# A nanobody against a plant RING-type E3 ubiquitin transferase

A phenylalanine on one of the target's helices marks this site, with a glutamate beside it, a leucine a turn away and a short glycine-serine loop just beyond. The target is a RING-type E3 ubiquitin transferase from flowering plants (Mesangiospermae), possibly just one domain of it, and the binder is a 113-residue nanobody.

Target sequence: MQEHAVTALLNLSIRDENKGNIVSSGAVPGIVHVLRTGSMEARENAAATLFSLSVVDEYKVTIGASGAIPPLVLLLNEGTQRGKKDAVTALFNLCIYLGNKGKAFRAGIVPTLMQLLTEPGGGMVDEALALLAILASHPEGRAAIGTAKAVPVLVEFIRLGSPRNKENAAAVLEHLCAGEQHHLSEAKELGIMEPLADLAQNGTDRGKRKAAQLLEQLSRFFEQQQEGSGTGTG

Starting nanobody: QVQLQESGGGLVQAGGSLRLSCAASGNTLSTSGVGWYRQAPGKEREFVAAIILPITRDYADSVKGRFTISRDNAKNTVYLQMNSLKPEDTAVYYCASSSRGYWGQGTQVTVSS

Predicted starting complex, target first:
């Protein structure tokens, strides 16, 4: 019965005028319950419903407070391809709100996204990189991404990825390097200079900007390193 | 120096299939990523698909669900399986390793309507 109700709520949630009624009726906890305990199909419909509601900024707070984030991260691990896509899209919207980022970090979202970047199927790389880019703006996100040893993965996406994935990988790396300069040294040793120069000239508009920012950071970091070396402050 | 050799292009009717090959000298494909790119007459070169790191795949939106990139380490070769071909897939196709920026002559794919 609850599973049929979630399917009906999904269909209603598509229309903006119904989203407020769904939330104000107190349905979100029931949707989260189905997300935790339902059949895979019902859990995926619950995730799609939460994604639909999450486009409205004020509902991001309500959805996060109802405990949706841990079961969404679990579905991202164990769902079908469609369920993973619905979960990651819901998580992307929810994590625009700062208060939900902490909940996502505690639920293990960064290791999960890093696993998606390295899986054989590769079907979720666009979404995983986009979500990592918004999580990397937060110091806890940068620390988790650094711990996951993301820099080699990001460099390879900048080298060989689609234009969108190059853009998002560059955004993640730019955040990491702004926080911890040792990432610049690692990226240079991995051969980022040529791919980054190419991205600065030929990328999307955002990709060009992120590449230029990274090239500037690299230039300043290695100039400072040369000056410190040459002056010998001992 | 690593060289990549594209092959497998040809003329095919819309809806048909082709499989392109990217063969490398040595064992570089077992440790490197490889990308496929294409350039139609009068257009800029565009991304098609890539193997990122050992097993991760990336695809342009225009080819998702139709093209599949794969690797055969025993033959040191990367393949691009192209199904449900459309006239807009007509182009010269190139492969490139992450370790080099040089592009070969490519292989022509022509899809007739």
């Amino acid at each position: 019965m609850q599973e049929h109700a979630v399917t009906a709520l999904l269909n209603l949630s598509i229309r903006d005028e119904n989203k407020g009624n769904i939330v104000s009726s107190g349905a979100v906890p029931g949707i989260v319950h189905v997300l935790r305990t339902g059949s895979m199909e019902a859990r995926e419909n619950a995730a799609a419903t939460l994604f639909s509601l999450s486009v409205v900024d004020e509902y991001k707070v309500t959805i996060g407070a109802s405990g949706a984030i841990p079961p969404l991260v679990l579905l991202l691990n164990e769902g079908t391809q469609r369920g993973k896509k619905d979960a990651v899209t819901a998580l992307f919207n929810l994590c625009i709100y700062l208060g939900n980022k902490g909940k996502a970090f505690r639920a293990g979202i960064v290791p999960t996204l890093m696993q998606l970047l390295t899986e054989p199927g590769g079907g979720m790389v666009d979404e995983a990189l986009a979500l990592l880019a918004i999580l990397a703006s937060h110091p806890e996100g940068r620390a988790a991404i650094g711990t996951a040893k993301a820099v080699p993965v990001l460099v390879e996406f900048i080298r060989l990825g689609s234009p969108r994935n190059k853009e998002n990988a560059a955004a993640v790396l730019e955040h990491l390097c702004a926080g911890e300069q040792h990432h610049l040294s690692e990226a240079k040793e991995l051969g980022i200079m040529e791919p980054l120069a190419d991205l600065a000239q030929n990328g999307t508009d955002r990709g060009k900007r992120k590449a230029a920012q990274l090239l500037e950071q690299l230039s300043r970091f290695f100039e400072q390193q040369q000056e410190g070396s040459g002056t010998g402050t001992g | 120096q690593v060289q990549l050799q594209e092959s497998g292009g040809g003329l095919v009717q819309a809806g048909g299939s082709l499989r392109l090959s990217c063969a490398a000298s040595g064992n570089t494909l077992s440790t490197s990523g490889v990308g496929w790119y294409r350039q139609a007459p009068g257009k800029e070169r565009e991304f098609v698909a890539a193997i990122i790191l050992p097993i991760t795949r990336d695809y342009a939106d225009s080819v998702k669900g139709r093209f599949t990139i794969s690797r055969d380490n025993a033959k040191n070769t990367v393949y691009l399986q192209m199904n449900s071909l459309k006239p807009e897939d007509t182009a010269v196709y190139y492969c490139a390793s992450s370790s080099r920026g040089y592009w070969g002559q490519g292989t022509q794919v022509t899809v007739s309507s």

All structures and binding effects here came from calculation rather than experiment. Residues are numbered sequentially along each chain, not by an antibody scheme. Mutations were always in the binder, and each design was compared with its parent, the best design up to that point.

At the start, binder I52 in CDR2 lay against target E156, F157 and L160, with binder A50 and S98 also meeting L160. Framework F47 covered the target's G161 to P163. Binder D58 hydrogen-bonded to target S162 and N165, and binder K64 formed a salt bridge with target D126.

## 1. Position 52

With I to L at position 52, computed binding went up. This CDR2 residue met target E156, F157 and L160 both before and after, so its own contacts did not explain the gain. Nearby, binder L53 acquired a backbone hydrogen bond to target E156, binder I55 moved from target P120 to T118, and binder S98 lost contact with target R159. The differently branched side chain may have let the loop settle another way. This design became the parent.

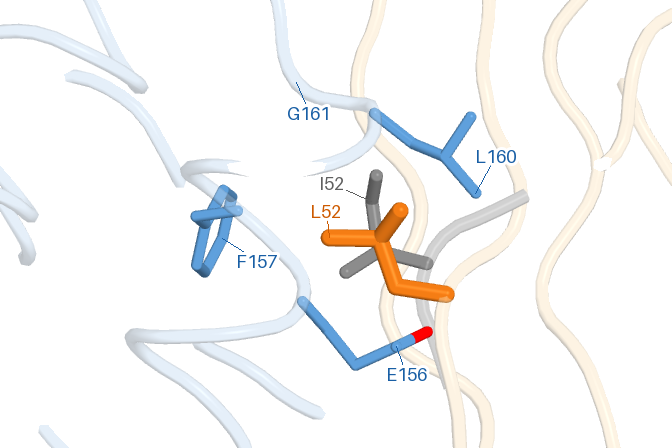
I to L at position 52 beside target E156, F157 and L160, with the old side chain in gray, the new one in orange and target residues in blue. Only one of the repeated predictions is pictured each time, with dashes for its possible hydrogen bonds; the discussion ignores those that don't recur across predictions.

## 2. Positions 34, 98 and 99

V to T at position 34, S to F at position 98 and S to R at position 99 were strongly disfavored by the calculation, which could no longer place the nanobody reliably. In the parent, V34 in CDR1 and S98 in CDR3 only grazed target L160, while S99 lay loosely near target R159, E194, P195 and D198. The acidic residues there might have suited an arginine, but two much larger side chains may have crowded CDR3. No single mutation could be blamed.

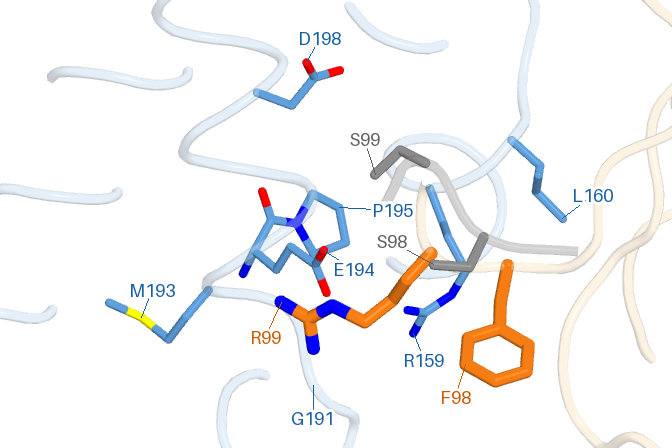
S to F at position 98 and S to R at position 99, overlaid on the parent's pose near target R159, L160, E194 and D198.

## 3. Position 53

L to R at position 53 ranked lower. The leucine's backbone had hydrogen-bonded to target E156, whereas the arginine made only glancing contact with it. No salt bridge appeared despite the opposite charges. Since the lost bond came from the main chain, the new side chain probably disturbed the position of CDR2.

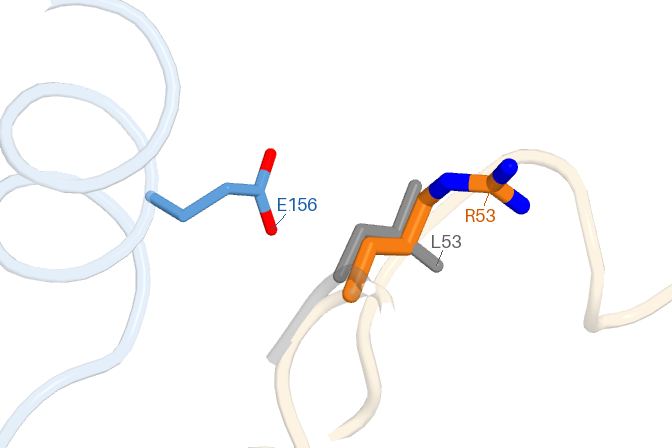
L to R at position 53, shown with target E156.

## 4. Positions 56 and 57

T to I at position 56 and R to L at position 57 were predicted to be helpful. Binder T56 had hydrogen-bonded to the backbone of target L117 and touched F157. Isoleucine gave up that bond but nestled among target L117, T118, V125, V153 and F157, a largely nonpolar patch that plausibly preferred a methyl group to a hydroxyl.

Next door, R57 had only skimmed the target around G121, and leucine settled onto that glycine, whose lack of a side chain allows a close approach. Binder Y37 also gained a hydrogen bond to the backbone of target L160, and binder S98 regained target R159. The two mutations shared the credit, and both were carried forward.

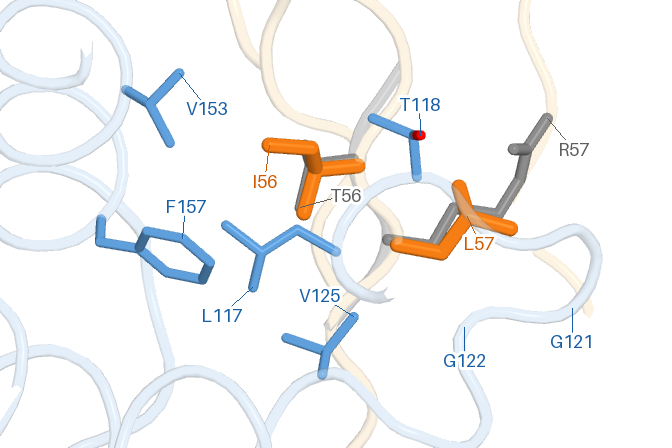
T to I at position 56 and R to L at position 57, with target L117, T118, G121, V125, V153 and F157.

## 5. Position 52

L to I at position 52 left computed binding about the same. Either residue rested against target E156, F157 and L160. The advantage of leucine in design 1 therefore seemed to depend on the surrounding loop, which had since changed. The parent kept L52.

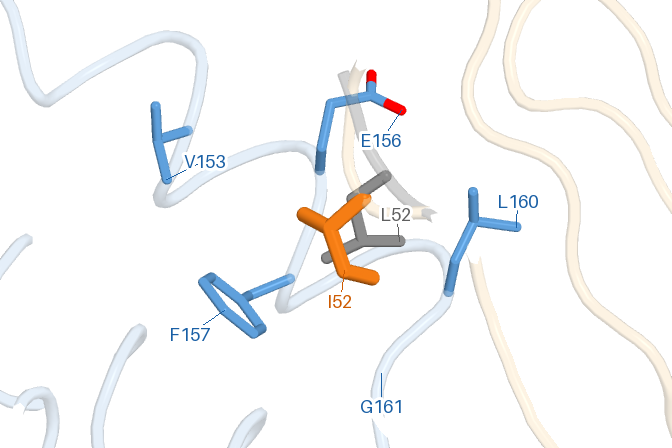
L to I at position 52, facing target E156, F157 and L160.

## 6. Positions 34, 55 and 98

After V to Y at position 34, I to T at position 55 and S to W at position 98, computed binding fell sharply and the binding mode became uncertain. Binder V34 and I55 had been marginal contacts, with target L160 and T118 respectively, while S98 had sat against target R159 and L160. Two large rings near L160 may have been more than the space could hold, although the change at 55 could also have contributed.

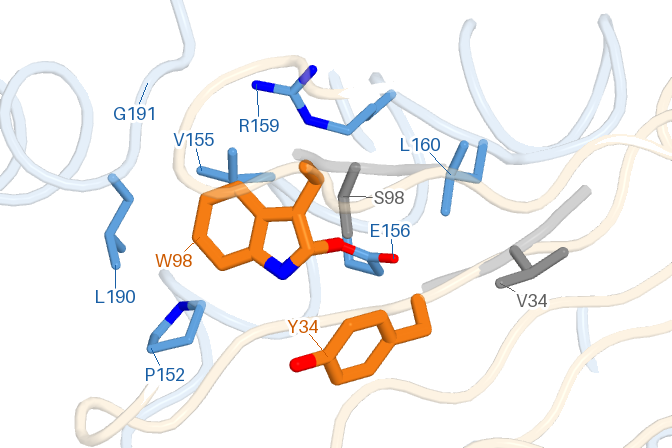
S to W at position 98 and V to Y at position 34, near target E156, R159 and L160.

## 7. Positions 52, 58 and 97

L to P at position 52, D to E at position 58 and S to R at position 97 ranked far lower, with no dependable model of the complex. Proline removed the leucine that had covered target E156, F157 and L160, and it restricts the backbone. Glutamate lengthened a side chain that had been hydrogen-bonding to target S162 and N165. Arginine added bulk and charge where serine had just reached target L160. Any of these could have upset the fit.

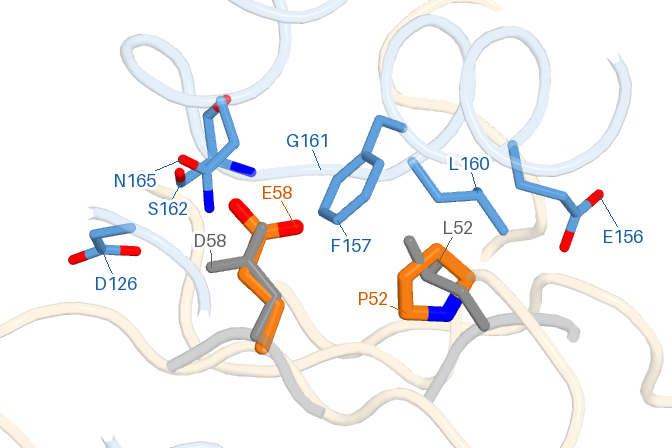
D to E at position 58 and L to P at position 52, overlaid on the parent's pose with target F157, L160, S162 and N165.

## 8. Positions 35 and 98

The calculation heavily disfavored G to L at position 35 with S to G at position 98, and it found no convincing placement. Binder G35 had been at the fringe of target L160, and S98 had touched both R159 and L160. Leucine may have had no room at 35, while glycine at 98 removed a contacting side chain and may have loosened CDR3.

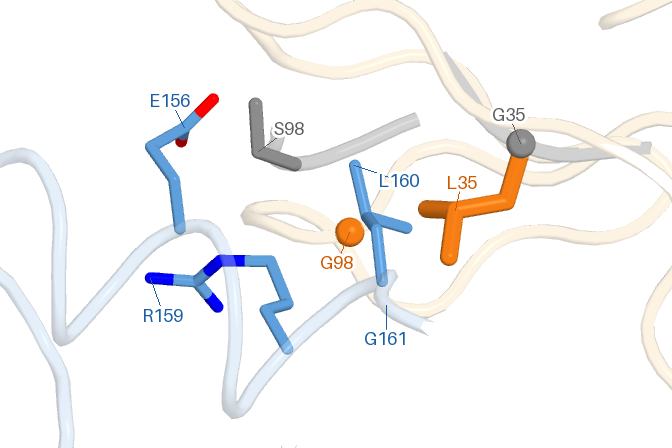
S to G at position 98 and G to L at position 35, overlaid on the parent's pose beside target R159 and L160.

## 9. Positions 52, 53 and 100

Computed binding went up with L to I at position 52, L to G at position 53 and R to S at position 100. Position 52 kept its contacts with target E156, F157 and L160. Binder L53 had by now only brushed target V153 and E156, and glycine stayed loosely near E156. Neither residue at 100, in CDR3, touched the target consistently. Binder I56 even lost target V125, and binder S98 lost target R159.

These contacts did not account for the gain. Because the swap at 52 had been neutral alone, the benefit more likely involved 53 or 100, perhaps through glycine letting CDR2 bend more easily. All three mutations passed into the new parent.

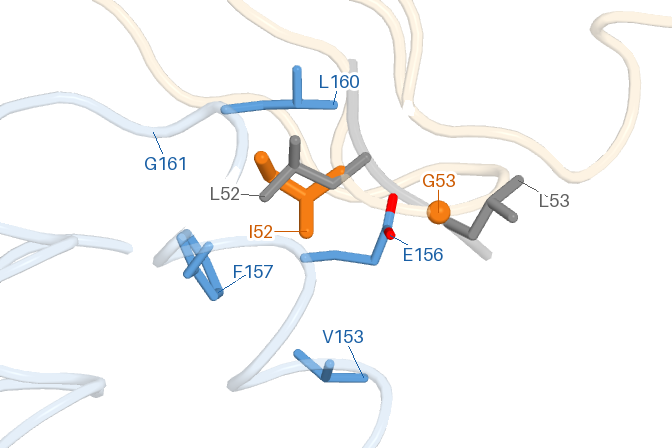
L to I at position 52 and L to G at position 53, with target V153, E156, F157 and L160.

## 10. Positions 35, 57 and 59

G to P at position 35, L to K at position 57 and Y to L at position 59 were predicted to be very harmful, leaving the nanobody without a clear position. Binder L57 had rested on target G121, with Y59 at that residue's edge and G35 near target L160. Lysine brought charge back to a nonpolar contact, and proline may have distorted the strand at 35. Their effects could not be separated from that at 59.

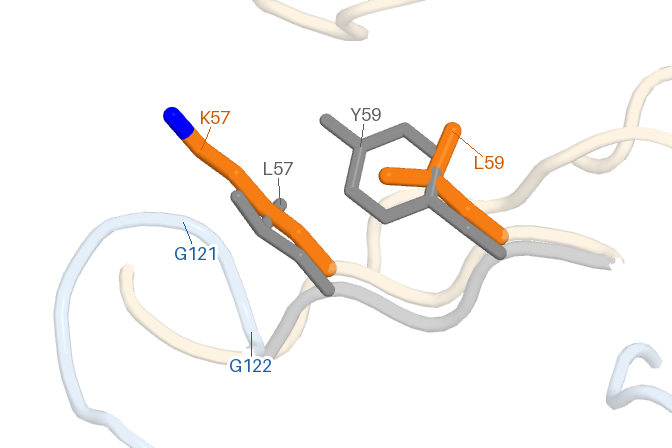
L to K at position 57 and Y to L at position 59, overlaid on the parent's pose by target G121 and G122.

## 11. Positions 52, 53 and 57

With I to H at position 52, G to V at position 53 and L to D at position 57, the design ranked far lower and its docking was unreliable. The aliphatic residues that had met target F157, L160 and G121 both became polar, which probably made them costlier to bury. Valine may also have stiffened the loop beside target E156.

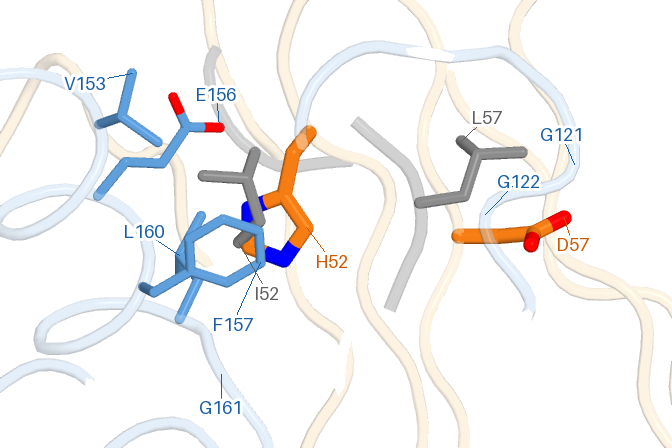
I to H at position 52 and L to D at position 57, with target G121, E156, F157 and L160.

## 12. Positions 56, 58 and 96

I to L at position 56, D to L at position 58 and A to Y at position 96 sent computed binding steeply down, and no trustworthy complex emerged. Binder I56 had fitted among target L117, T118, V153 and F157, where leucine would present a different shape. Leucine at 58 could not reproduce the side-chain hydrogen bonds to target S162 and N165. Tyrosine added a ring where alanine had lain just within reach of target L160. Which mattered most was unresolved.

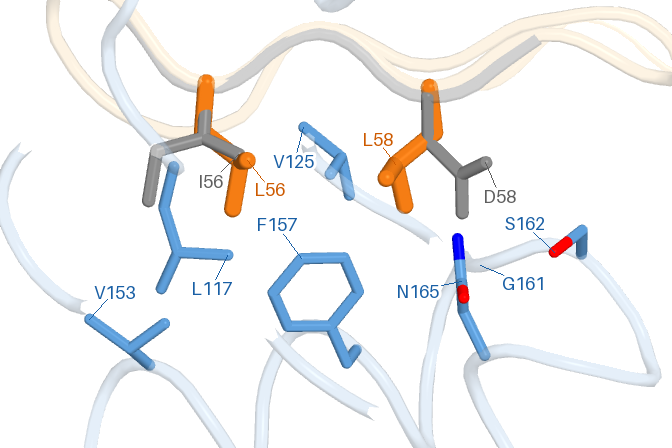
D to L at position 58 and I to L at position 56, overlaid on the parent's pose among target L117, V153, F157, S162 and N165.

## 13. Positions 52 and 53

I to Y at position 52 together with G to R at position 53 was strongly disfavored, and the model gave no firm binding geometry. Tyrosine may have been too large for the space that isoleucine occupied against target E156, F157 and L160. Arginine at 53, beside target E156, had already ranked lower alone in design 3, so both mutations were suspect.

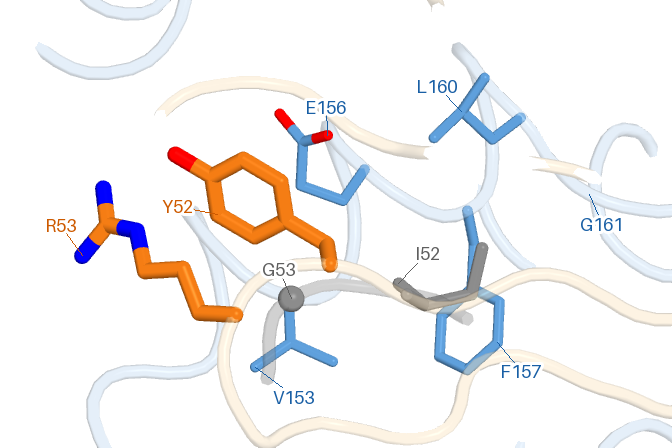
I to Y at position 52 and G to R at position 53, next to target E156, F157 and L160.

## 14. Positions 53 and 56

G to L at position 53 and I to T at position 56, both returns to starting residues, ranked far lower. Here the complex could still be read. Threonine recovered its hydrogen bond to the backbone of target L117 but lost T118, V153 and F157. Leucine at 53 remained marginal to target E156. Binder G33 lost its backbone hydrogen bond to E156, while binder I55 picked up target P120.

Together with design 4, this suggested that filling the nonpolar patch was worth more than the threonine's hydrogen bond, although position 56 was never changed alone.

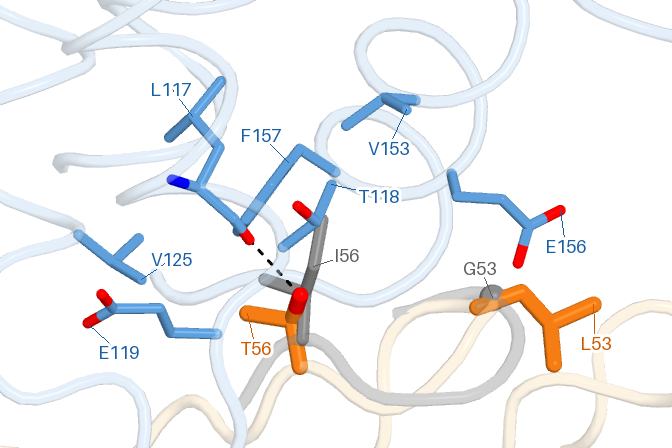
I to T at position 56 and G to L at position 53, with target L117, T118, V153, E156 and F157.

## 15. Positions 33, 35 and 59

G to F at position 33, G to A at position 35 and Y to Q at position 59 lowered computed binding greatly and left the pose in doubt. The backbone of binder G33 had hydrogen-bonded to target E156, a close approach that a phenyl ring could obstruct. G35 and Y59 had only lightly touched target L160 and G121, but changing them may have affected the nanobody's own structure.

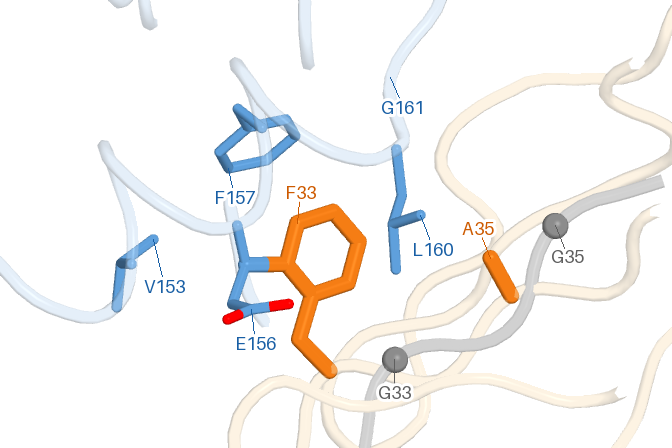
G to F at position 33 and G to A at position 35, near target E156, F157 and L160.

## 16. Positions 50 and 57

A to P at position 50 and L to V at position 57 were predicted to do great harm, with no settled orientation on the target. Binder A50 had lain against target L160, and L57 against target G121. Valine was a conservative change, whereas proline removes a backbone amide hydrogen and fits poorly within a strand, making it the likelier cause.

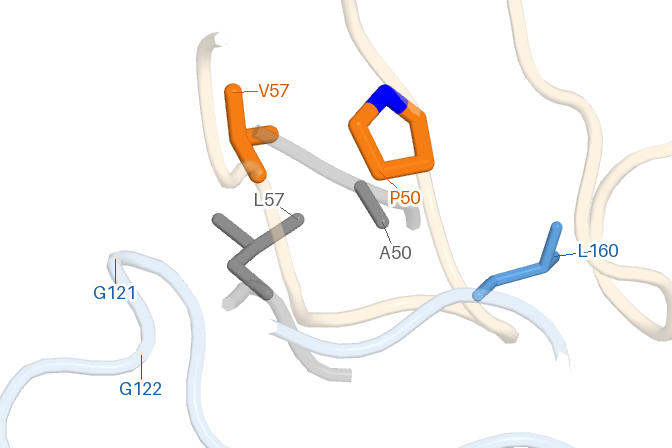
L to V at position 57 and A to P at position 50, with target G121, G122 and L160.

## 17. Positions 55, 57 and 58

I to A at position 55, L to V at position 57 and D to S at position 58 were, as a set, predicted to be harmless, with no clear gain. Alanine still touched target T118 and valine still touched target G121, which supported suspecting the proline in design 16.

Serine at 58 kept a hydrogen bond to target N165 but lost the bonds to S162 and the contact with F157. It also removed a negative charge close to target D126, which may have offset those losses. Binder Y59 gained contact with target G121, and binder F47 lost target P163. The parent was retained.

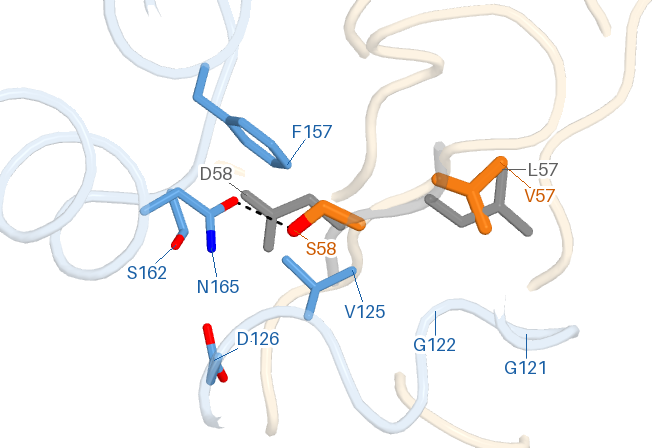
D to S at position 58 and L to V at position 57, with target G121, D126, F157, S162 and N165.

## What this target wants from a binder

Design 9 was the best overall, ranking far above the start with a confidently modelled interface. Its net mutations were L to G at position 53, T to I at position 56, R to L at position 57 and R to S at position 100.

Final nanobody: QVQLQESGGGLVQAGGSLRLSCAASGNTLSTSGVGWYRQAPGKEREFVAAIIGPIILDYADSVKGRFTISRDNAKNTVYLQMNSLKPEDTAVYYCASSSSGYWGQGTQVTVSS

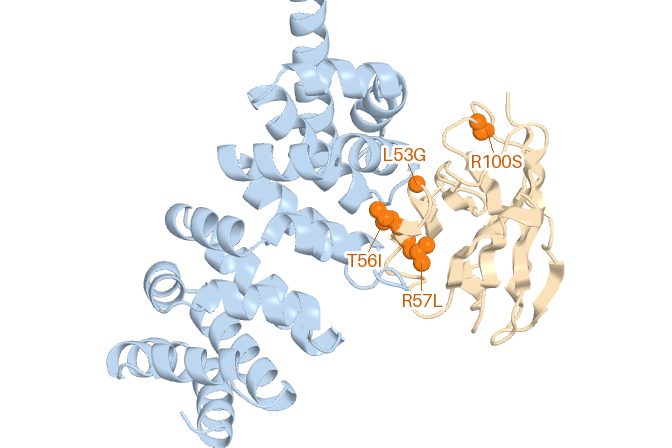
The whole final complex, with the target in pale blue, the binder in pale orange and side chains that differ from the start as orange spheres.

The predictions favored an aliphatic CDR2 around target F157. That meant isoleucine or leucine at binder position 52 against target E156, F157 and L160, and isoleucine at 56 against target L117, T118, V153 and F157. Leucine at 57 covered target G121, and valine there, like alanine at 55, was tolerated in combination. Glycine at 53 belonged to the best design, though its contribution was not isolated.

Polar contacts surrounded this core in the model. Binder G33 and S98 hydrogen-bonded to target E156, binder Y37 bonded to the backbone of target L160, and binder K64 paired with target D126. Position 58 appeared to suit a short polar side chain, aspartate or serine, able to reach target N165. Binder A50 met target L160, and F47 covered the target's G161 to P163.

The calculation disfavored arginine at 53, as well as designs that enlarged the small residues near target E156 and L160, put proline at 35, 50 or 52, or made 52, 56 or 57 more polar. Most of those warnings came from combined mutations, so they were firmer as a pattern than for any one residue.